# Mutating a minibinder against 5-formyltetrahydrofolate cyclo-ligase

The target is 5-formyltetrahydrofolate cyclo-ligase from Nitrospirota, an enzyme of folate metabolism.

Target sequence, possibly one domain of the protein: MLATLKKEIRRGVLGIRDSLSVQDRINFSRQICNNLLNLEEFSKAKVVHFFLNTKSEVITEDAVRKSLLIGKDVVVPVIDKEHKRILLSKLNDYDNELMVMPHGIHEPRTEFFRPVQLNNIDLMAIPGVAFDKSGHRLGYGAGYYDKLLETEHTRPLLVALAFELQIVDEIPVGSHDVRVDMIVTEERIIRITGSAGLHSRLTWNS

Starting 74-residue minibinder: MEILYEKEFPEGVRAVLLPQNEEKAVLIVSAKKAFRTFIVDLKKIDREKFIKKAERLAEEIISAGGKYVAPKDR

Predicted structure:
């Protein structure tokens, strides 16, 4: 019941996101990246994770490049489909270290894999299909980020990068679904209060 | 999946109530470029208030020309 319901919501929201014009997607993504980079939480973060966009997702390239330029330690995901998990790798050079994988996502080439433990990340920019203002996140269905973030210890500040059209009123969630701490859209910053229930890394709100 | 309520409105707007479990359901009000979702407590549901809510949400989407209407803080 819940899985079928989540699939219906994913289809509905993805249909709308896929209908964005290329120009709107570029313009909105640029604004989202600017909003992220102007956060005090981002300024204080030394180690920052970014997803590398695919399909109709928020385009993260500019945020990644600017983060490298200003001296952040940038971390990107590597999908290990065989073991159904995300590995984390430090990225030093956007132009020379990435390749496009068969599943359409940029990932570090094997010779540039530099493993990073989750507890070393201060801020994690994560994707999703839909989000609500309580911090609930509807992912793509494989549960990769939910597995990665399933811990009772300190975790990074979780920041969803999403178009405003991906913000829905309420998302039905299960007990293992990850909640985010913030949502950054082209129109606003949504800060989630009282929802995490877990230790956060030292990066938010001093 | 069992549909607990369904109504079509002008401008391609559709409201549907889908069960999550025995106690909760999700009201989805959608159009070509709009998607709204609300969790409904089936134990506390008031049919008249539910229908008014679904109709109000559909009217908001229609007034926006079938386009995305962001959930507001107000």
């Amino acid at each position: 019941m819940l899985a079928t319901l989540k699939k219906e919501i994913r289809r509905g929201v993805l249909g709308i996101r896929d209908s964005l014009s290329v120009q709107d997607r570029i313009n909105f993504s640029r604004q989202i990246c600017n909003n992220l980079l102007n956060l005090e939480e981002f300024s204080k973060a030394k180690v920052v994770h970014f997803f590398l966009n695919t399909k109709s997702e928020v385009i993260t390239e500019d945020a990644v490049r600017k983060s490298l330029l200003i001296g952040k330690d940038v971390v990107v995901p590597v999908i290990d489909k065989e073991h159904k998990r995300i590995l984390l790798s430090k990225l030093n050079d956007y132009d020379n270290e990435l390749m496009v994988m068969p599943h359409g996502i940029h990932e570090p080439r094997t010779e540039f894999f530099r493993p990073v433990q989750l507890n070393n990340i201060d801020l994690m920019a994560i994707p999703g299909v839909a989000f609500d203002k309580s911090g609930h996140r509807l992912g793509y269905g494989a549960g990769y980020y939910d597995k990665l973030l399933e811990t009772e210890h300190t975790r990074p500040l979780l920041v969803a990068l999403a178009f405003e059209l991906q913000i829905v009123d309420e998302i039905p969630v299960g007990s293992h679904d990850v909640r985010v701490d913030m949502i950054v859209t082209e129109e606003r910053i949504i800060r989630i209060t009282g929802s995490a229930g877990l230790h956060s890394r030292l990066t938010w709100n001093s | 999946m069992e549909i607990l309520y369904e109504k079509e409105f002008p401008e391609g707007v559709r409201a549907v109530l889908l069960p999550q479990n025995e106690e909760k359901a999700v009201l989805i009000v959608s159009a070509k470029k709009a998607f709204r979702t609300f969790i409904v407590d089936l134990k506390k549901i008031d049919r008249e208030k539910f229908i008014k809510k679904a109709e109000r949400l559909a009217e908001e989407i229609i007034s926006a020309g079938g386009k995305y209407v962001a959930p507001k803080d107000r």

The target's site combines a hydrophobic helical face (Leu5, Ile9, Val13) with a loop bearing acidic Asp169 and Glu170. The binder lays its sheet against the helix and hydrogen-bonds to the loop through its fourth strand.

All structures and outcomes here are computed predictions, untested by experiment. Each variant mutates the working design, meaning the best binder so far, and is compared with it.

## Ile39Lys

What does lysine do on the fourth strand?

Prediction: Computed binding drops sharply. Position 39 keeps its packing and backbone hydrogen bond with target Glu170 but gains no salt bridge, while binder Met1 loses target Leu5. A nearby opposite charge apparently does not make up for losing isoleucine.

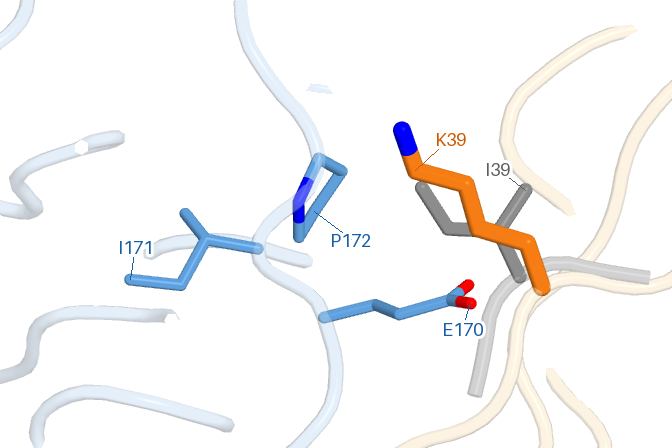
Ile39Lys by target Glu170, Ile171 and Pro172, with the old side chain gray, the new orange and target residues blue. Throughout, dashed lines are the polar contacts of just the one model drawn; the text counts only contacts that most of the models share.

## Gln20Phe/Ile39Val

How does a second-strand aromatic fare with a smaller residue at 39?

Prediction: The modelled interface deteriorates. Phe20 retains target Leu2 and Leu5 and adds Pro172, while Val39 still holds target Glu170. These contacts do not explain the decline.

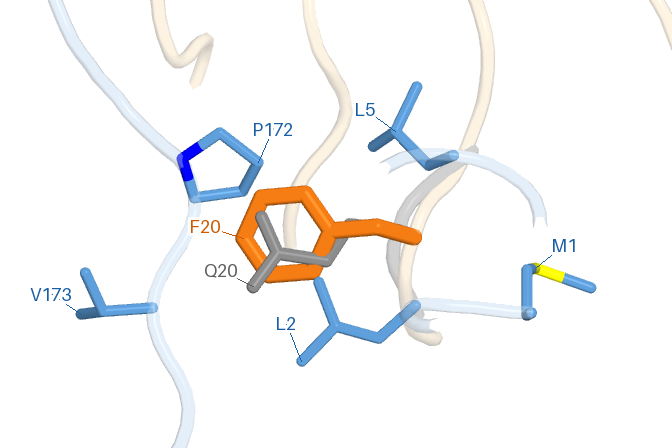
Gln20Phe near target Leu2, Leu5 and Pro172.

## Thr37Ser/Lys72Gln

What follows from trimming a fourth-strand residue and neutralizing a loop charge?

Prediction: Computed binding holds about level. Ser37 keeps the hydrogen bonds to target Asp169 and Glu170 but no longer reaches Ile9. Position 72 only grazes target Lys133 either way. Neither mutation is kept.

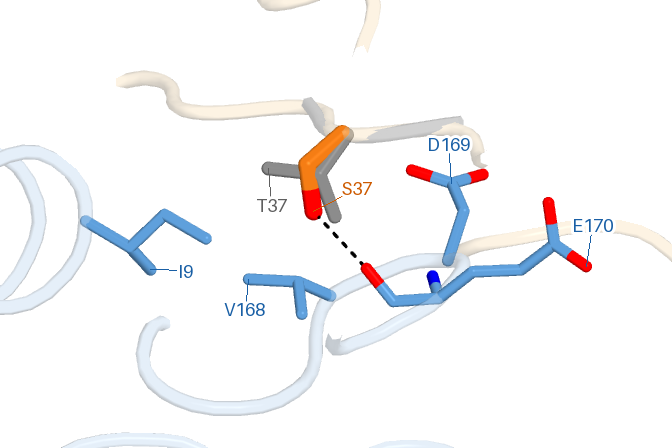
Thr37Ser among target Ile9, Val168, Asp169 and Glu170.

## Thr37Val/Ile45Met

What if a methyl replaces the hydroxyl at 37 and a loop gains methionine?

Prediction: The modelled interface improves, and both mutations enter the working design. Val37 gives up threonine's side-chain hydrogen bond to target Glu170, keeps its backbone bonds, and packs against target Val168 as well as Ile9. Position 45 makes no lasting target contact, so better nonpolar packing at 37 is the likelier cause, though it is not isolated.

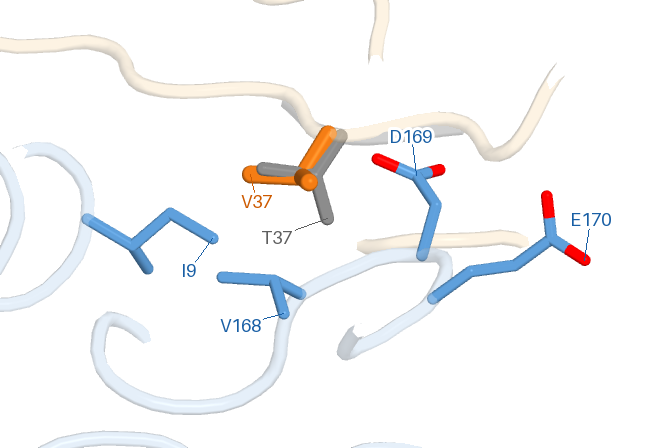
Thr37Val among target Ile9, Val168, Asp169 and Glu170.

## Leu18Phe/Lys33Phe

How do phenylalanines fare on the second strand and in a loop?

Prediction: Computed binding goes down. Position 18 still rests on target Leu5, and 33 still only brushes target Ile16 and Ser19. The rings find no new partners, and the contacts leave the loss unexplained.

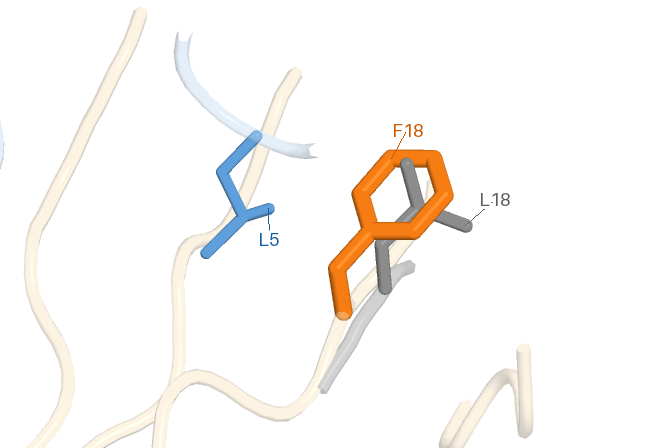
Leu18Phe beside target Leu5.

## Glu8Arg/Glu11Gly

What comes of replacing glutamates in the binder's first strand and adjoining loop?

Prediction: The modelled interface is essentially unchanged. Neither position engages the target before or after, although binder Tyr68 gains a hydrogen bond to target Glu164. The working design stays.

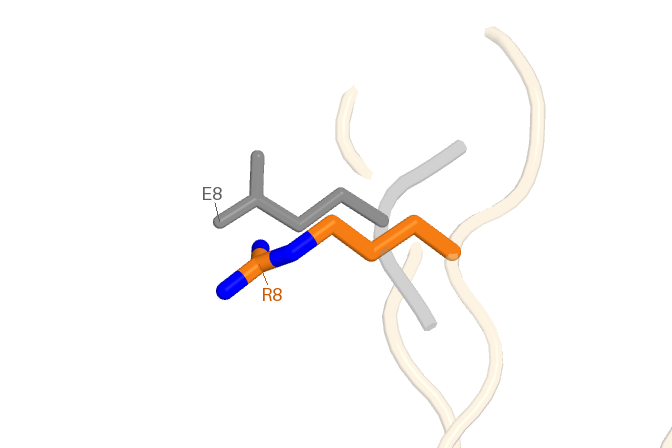
Glu8Arg, with no target residue close enough to draw.

## Arg36Asp/Val37Ile

What happens when the fourth strand takes a charge reversal and extra bulk?

Prediction: Computed binding falls steeply, and the binder can no longer be placed reliably. Arg36 had formed a salt bridge with target Asp169, so aspartate plausibly brings repulsion instead. Ile37 might also crowd target Ile9 and Val168; the effects cannot be separated.

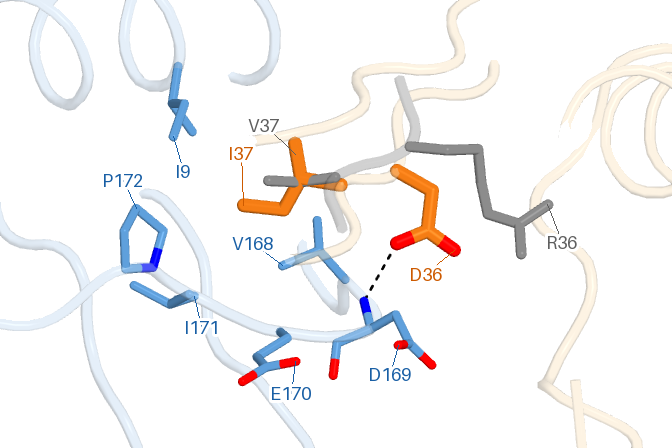
Arg36Asp/Val37Ile with target Ile9 and Val168 through Pro172.

## Ile28Met

How does a longer, unbranched side chain behave on the third strand?

Prediction: Computed binding goes up, and Met28 joins the working design. Isoleucine only skimmed target Ile9, whereas methionine lies against Leu5, Glu8 and Ile9 of that helix, probably thanks to its reach and flexibility. Binder Leu27 and Phe38 also gain target Trp204, while binder Tyr68 loses its hydrogen bonds to the target backbone.

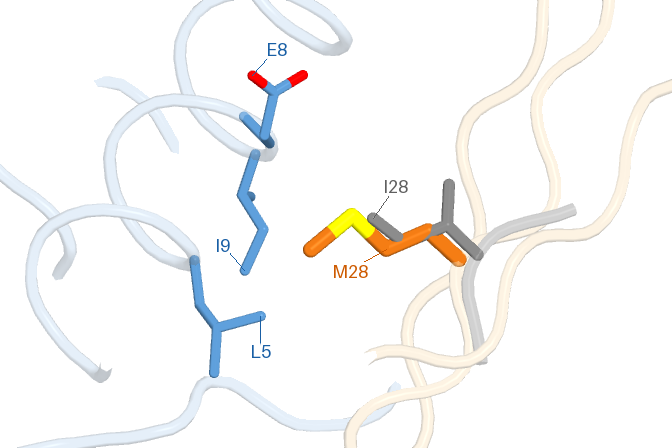
Ile28Met beside target Leu5, Glu8 and Ile9.

## Leu18Asn

What does a polar residue of similar size do at 18?

Prediction: The modelled interface deteriorates severely. Asn18 still touches target Leu5, but an amide is presumably a poor partner for that hydrocarbon. Binder Met1 also loses target Thr4 and Leu5, and binder Leu27 loses target Trp204.

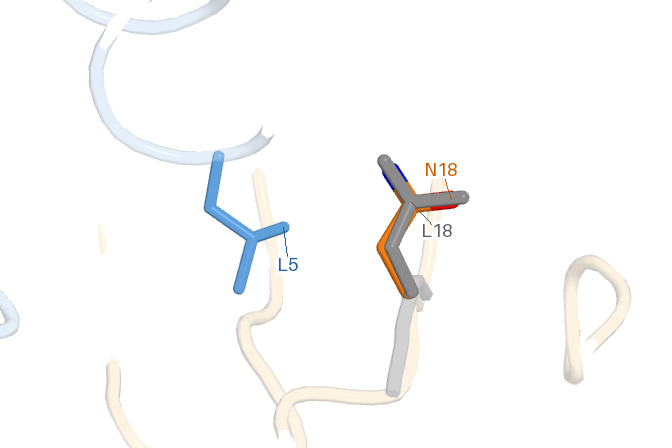
Leu18Asn beside target Leu5.

## Leu57Gly/Pro71His

What is the effect of glycine in the binder's helix and histidine in its tail?

Prediction: Computed binding declines. His71 packs and hydrogen-bonds with target Lys133, which proline only grazed. However, position 57 loses its light touch on target Trp204, and binder Leu27, Phe38 and Val40 lose that residue too. Glycine may loosen the helix, though either mutation could be responsible.

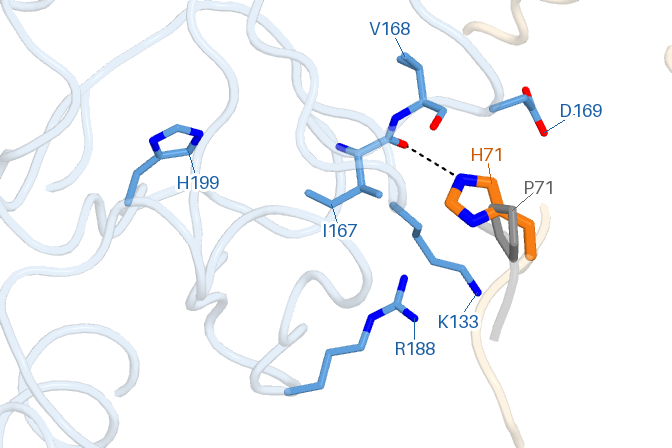
Pro71His near target Lys133, Asp169 and Arg188.

## Glu23Asn

Does removing this loop charge matter?

Prediction: Computed binding scarcely moves, consistent with neither residue having a steady target partner. The working design keeps Glu23.

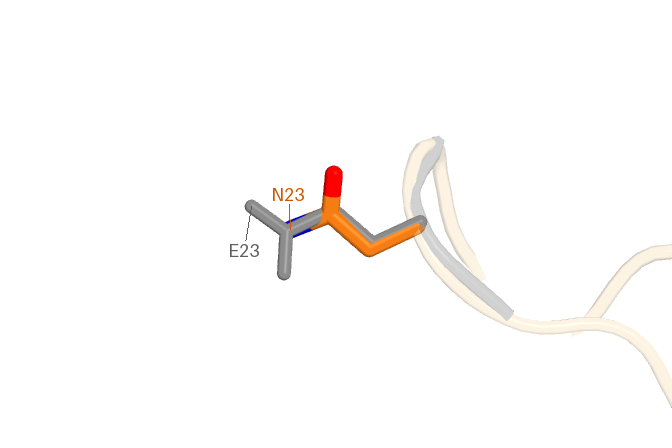
Glu23Asn, with no target residue close enough to draw.

## Val40Met/Tyr68Ile

How do a longer fourth-strand residue and an aliphatic tail residue combine?

Prediction: Together they make the modelled interface deteriorate. Ile68 settles on target Leu165, where tyrosine only brushed Glu164, and binder Pro71 gains contact with the acidic loop. Yet binder positions 27, 38, 40 and 50 all lose target Trp204, suggesting that the tail's gains cannot repay this loss.

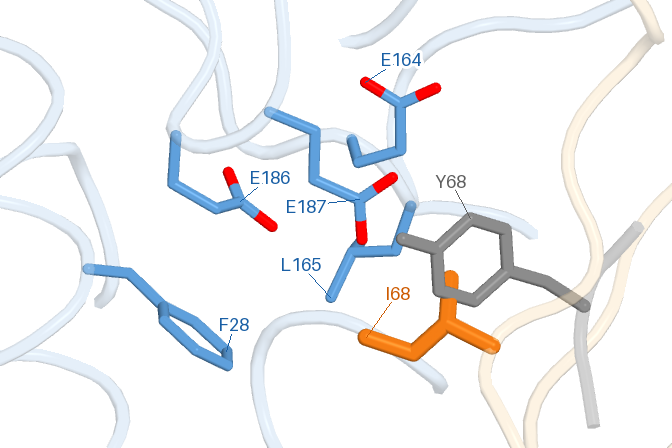
Tyr68Ile near target Glu164 and Leu165.

## Asp46Ser

What if a loop aspartate becomes serine?

Prediction: Computed binding goes down. Neither residue holds the target directly, but binder Leu27 and Phe38 lose target Trp204, even as binder Asp73 gains a salt bridge to target Arg188. The effect is probably indirect, perhaps through loop shape.

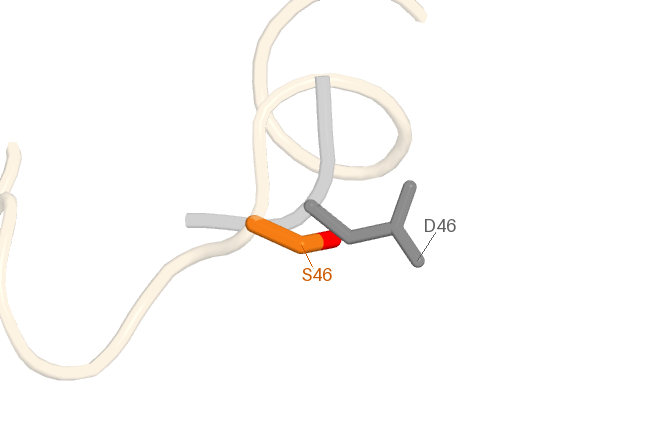
Asp46Ser, with no target residue close enough to draw.

## Leu27Phe

How does an aromatic ring fare at this third-strand position?

Prediction: The modelled interface is about as good as before, and Leu27 stays. Phenylalanine lacks leucine's contact with target Trp204, so that contact alone seems dispensable.

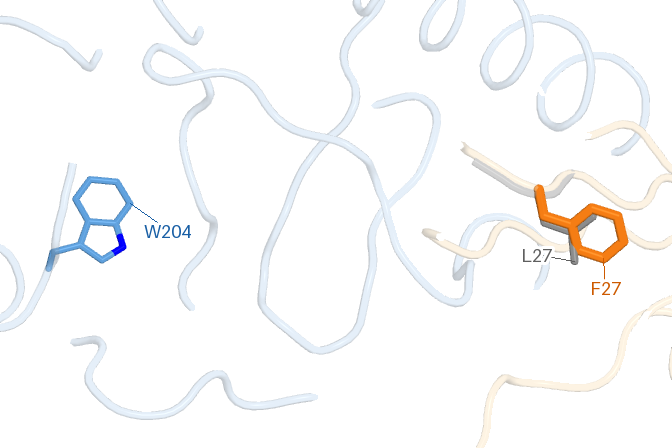
Leu27Phe with target Trp204.

## Phe38Trp

What does a larger ring do on the fourth strand?

Prediction: Computed binding falls. Trp38 keeps target Asp169 but loses Trp204, which also parts from binder Leu27 and Val40. The bigger ring may displace the target's tryptophan.

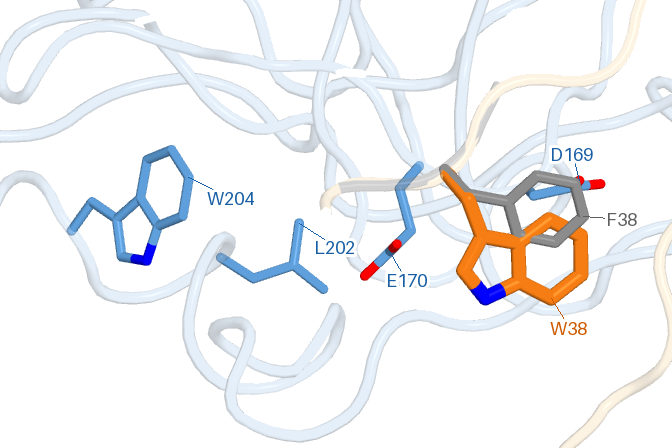
Phe38Trp near target Asp169, Glu170, Leu202 and Trp204.

## Leu27Thr

What about a small, polar residue at 27?

Prediction: The modelled interface deteriorates. Thr27 loses target Trp204, but phenylalanine did so without penalty. Here binder Arg36 and Phe38 also stop packing against target Asp169, suggesting that a large nonpolar residue at 27 supports the neighboring strand.

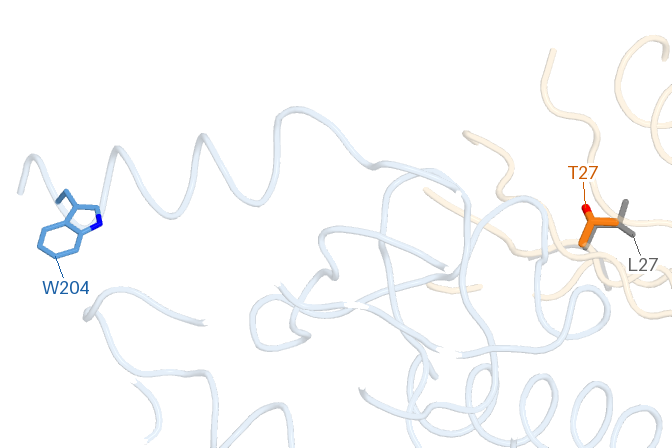
Leu27Thr with target Trp204.

## Ile39Lys

How does this lysine fare with Met28, Val37 and Met45 present?

Prediction: Computed binding again goes down. Position 39 keeps its contacts with target Glu170, still without a salt bridge. Binder Val37 stops packing on that glutamate, and binder Leu27 and Phe38 lose target Trp204, so lysine may unsettle the strand.

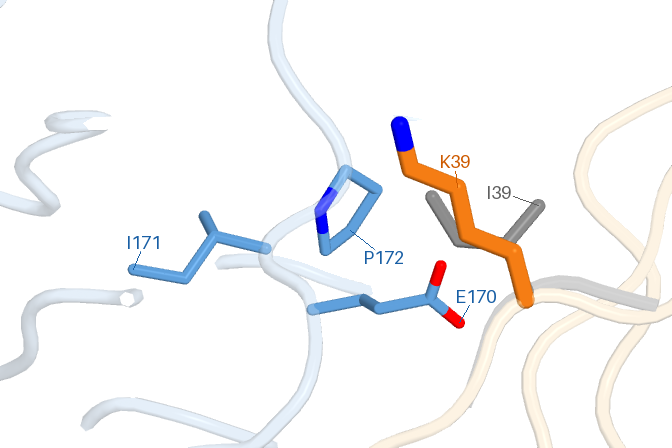
Ile39Lys by target Glu170, Ile171 and Pro172.

## Ile28Met/Thr37Val/Ile45Met

The best design overall carries these three mutations, and its computed binding is far above that of the start.

Final sequence: MEILYEKEFPEGVRAVLLPQNEEKAVLMVSAKKAFRVFIVDLKKMDREKFIKKAERLAEEIISAGGKYVAPKDR

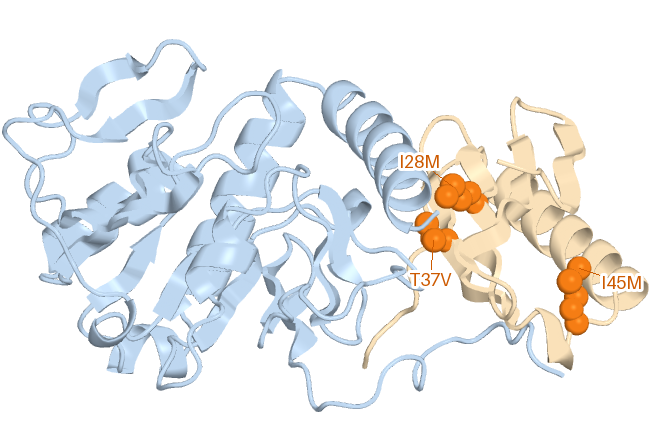
The final complex, with the target pale blue, the binder pale orange and the Ile28Met/Thr37Val/Ile45Met side chains as orange spheres.

## What this target wants from a binder

The predictions favor nonpolar cover for the target's helix from Leu5 to Val13, supplied by binder Leu18, Val26, Phe35 and a long, flexible Met28. At the target's acidic loop, they favor backbone hydrogen bonds from binder positions 37 and 39, with compact valine at 37, isoleucine at 39, and positive Arg36 facing target Asp169.

They also favor enclosing target Trp204 with binder Leu27, Phe38, Val40, Phe50 and Lys53. Contacts gained by the binder's tail do not appear to compensate when this cluster comes apart.

In the binder, the predictions argue against asparagine at 18, threonine at 27, tryptophan at 38, lysine at 39 and, less certainly, an acid at 36. Positions away from the target also need care, since replacing Asp46 with serine lowers computed binding.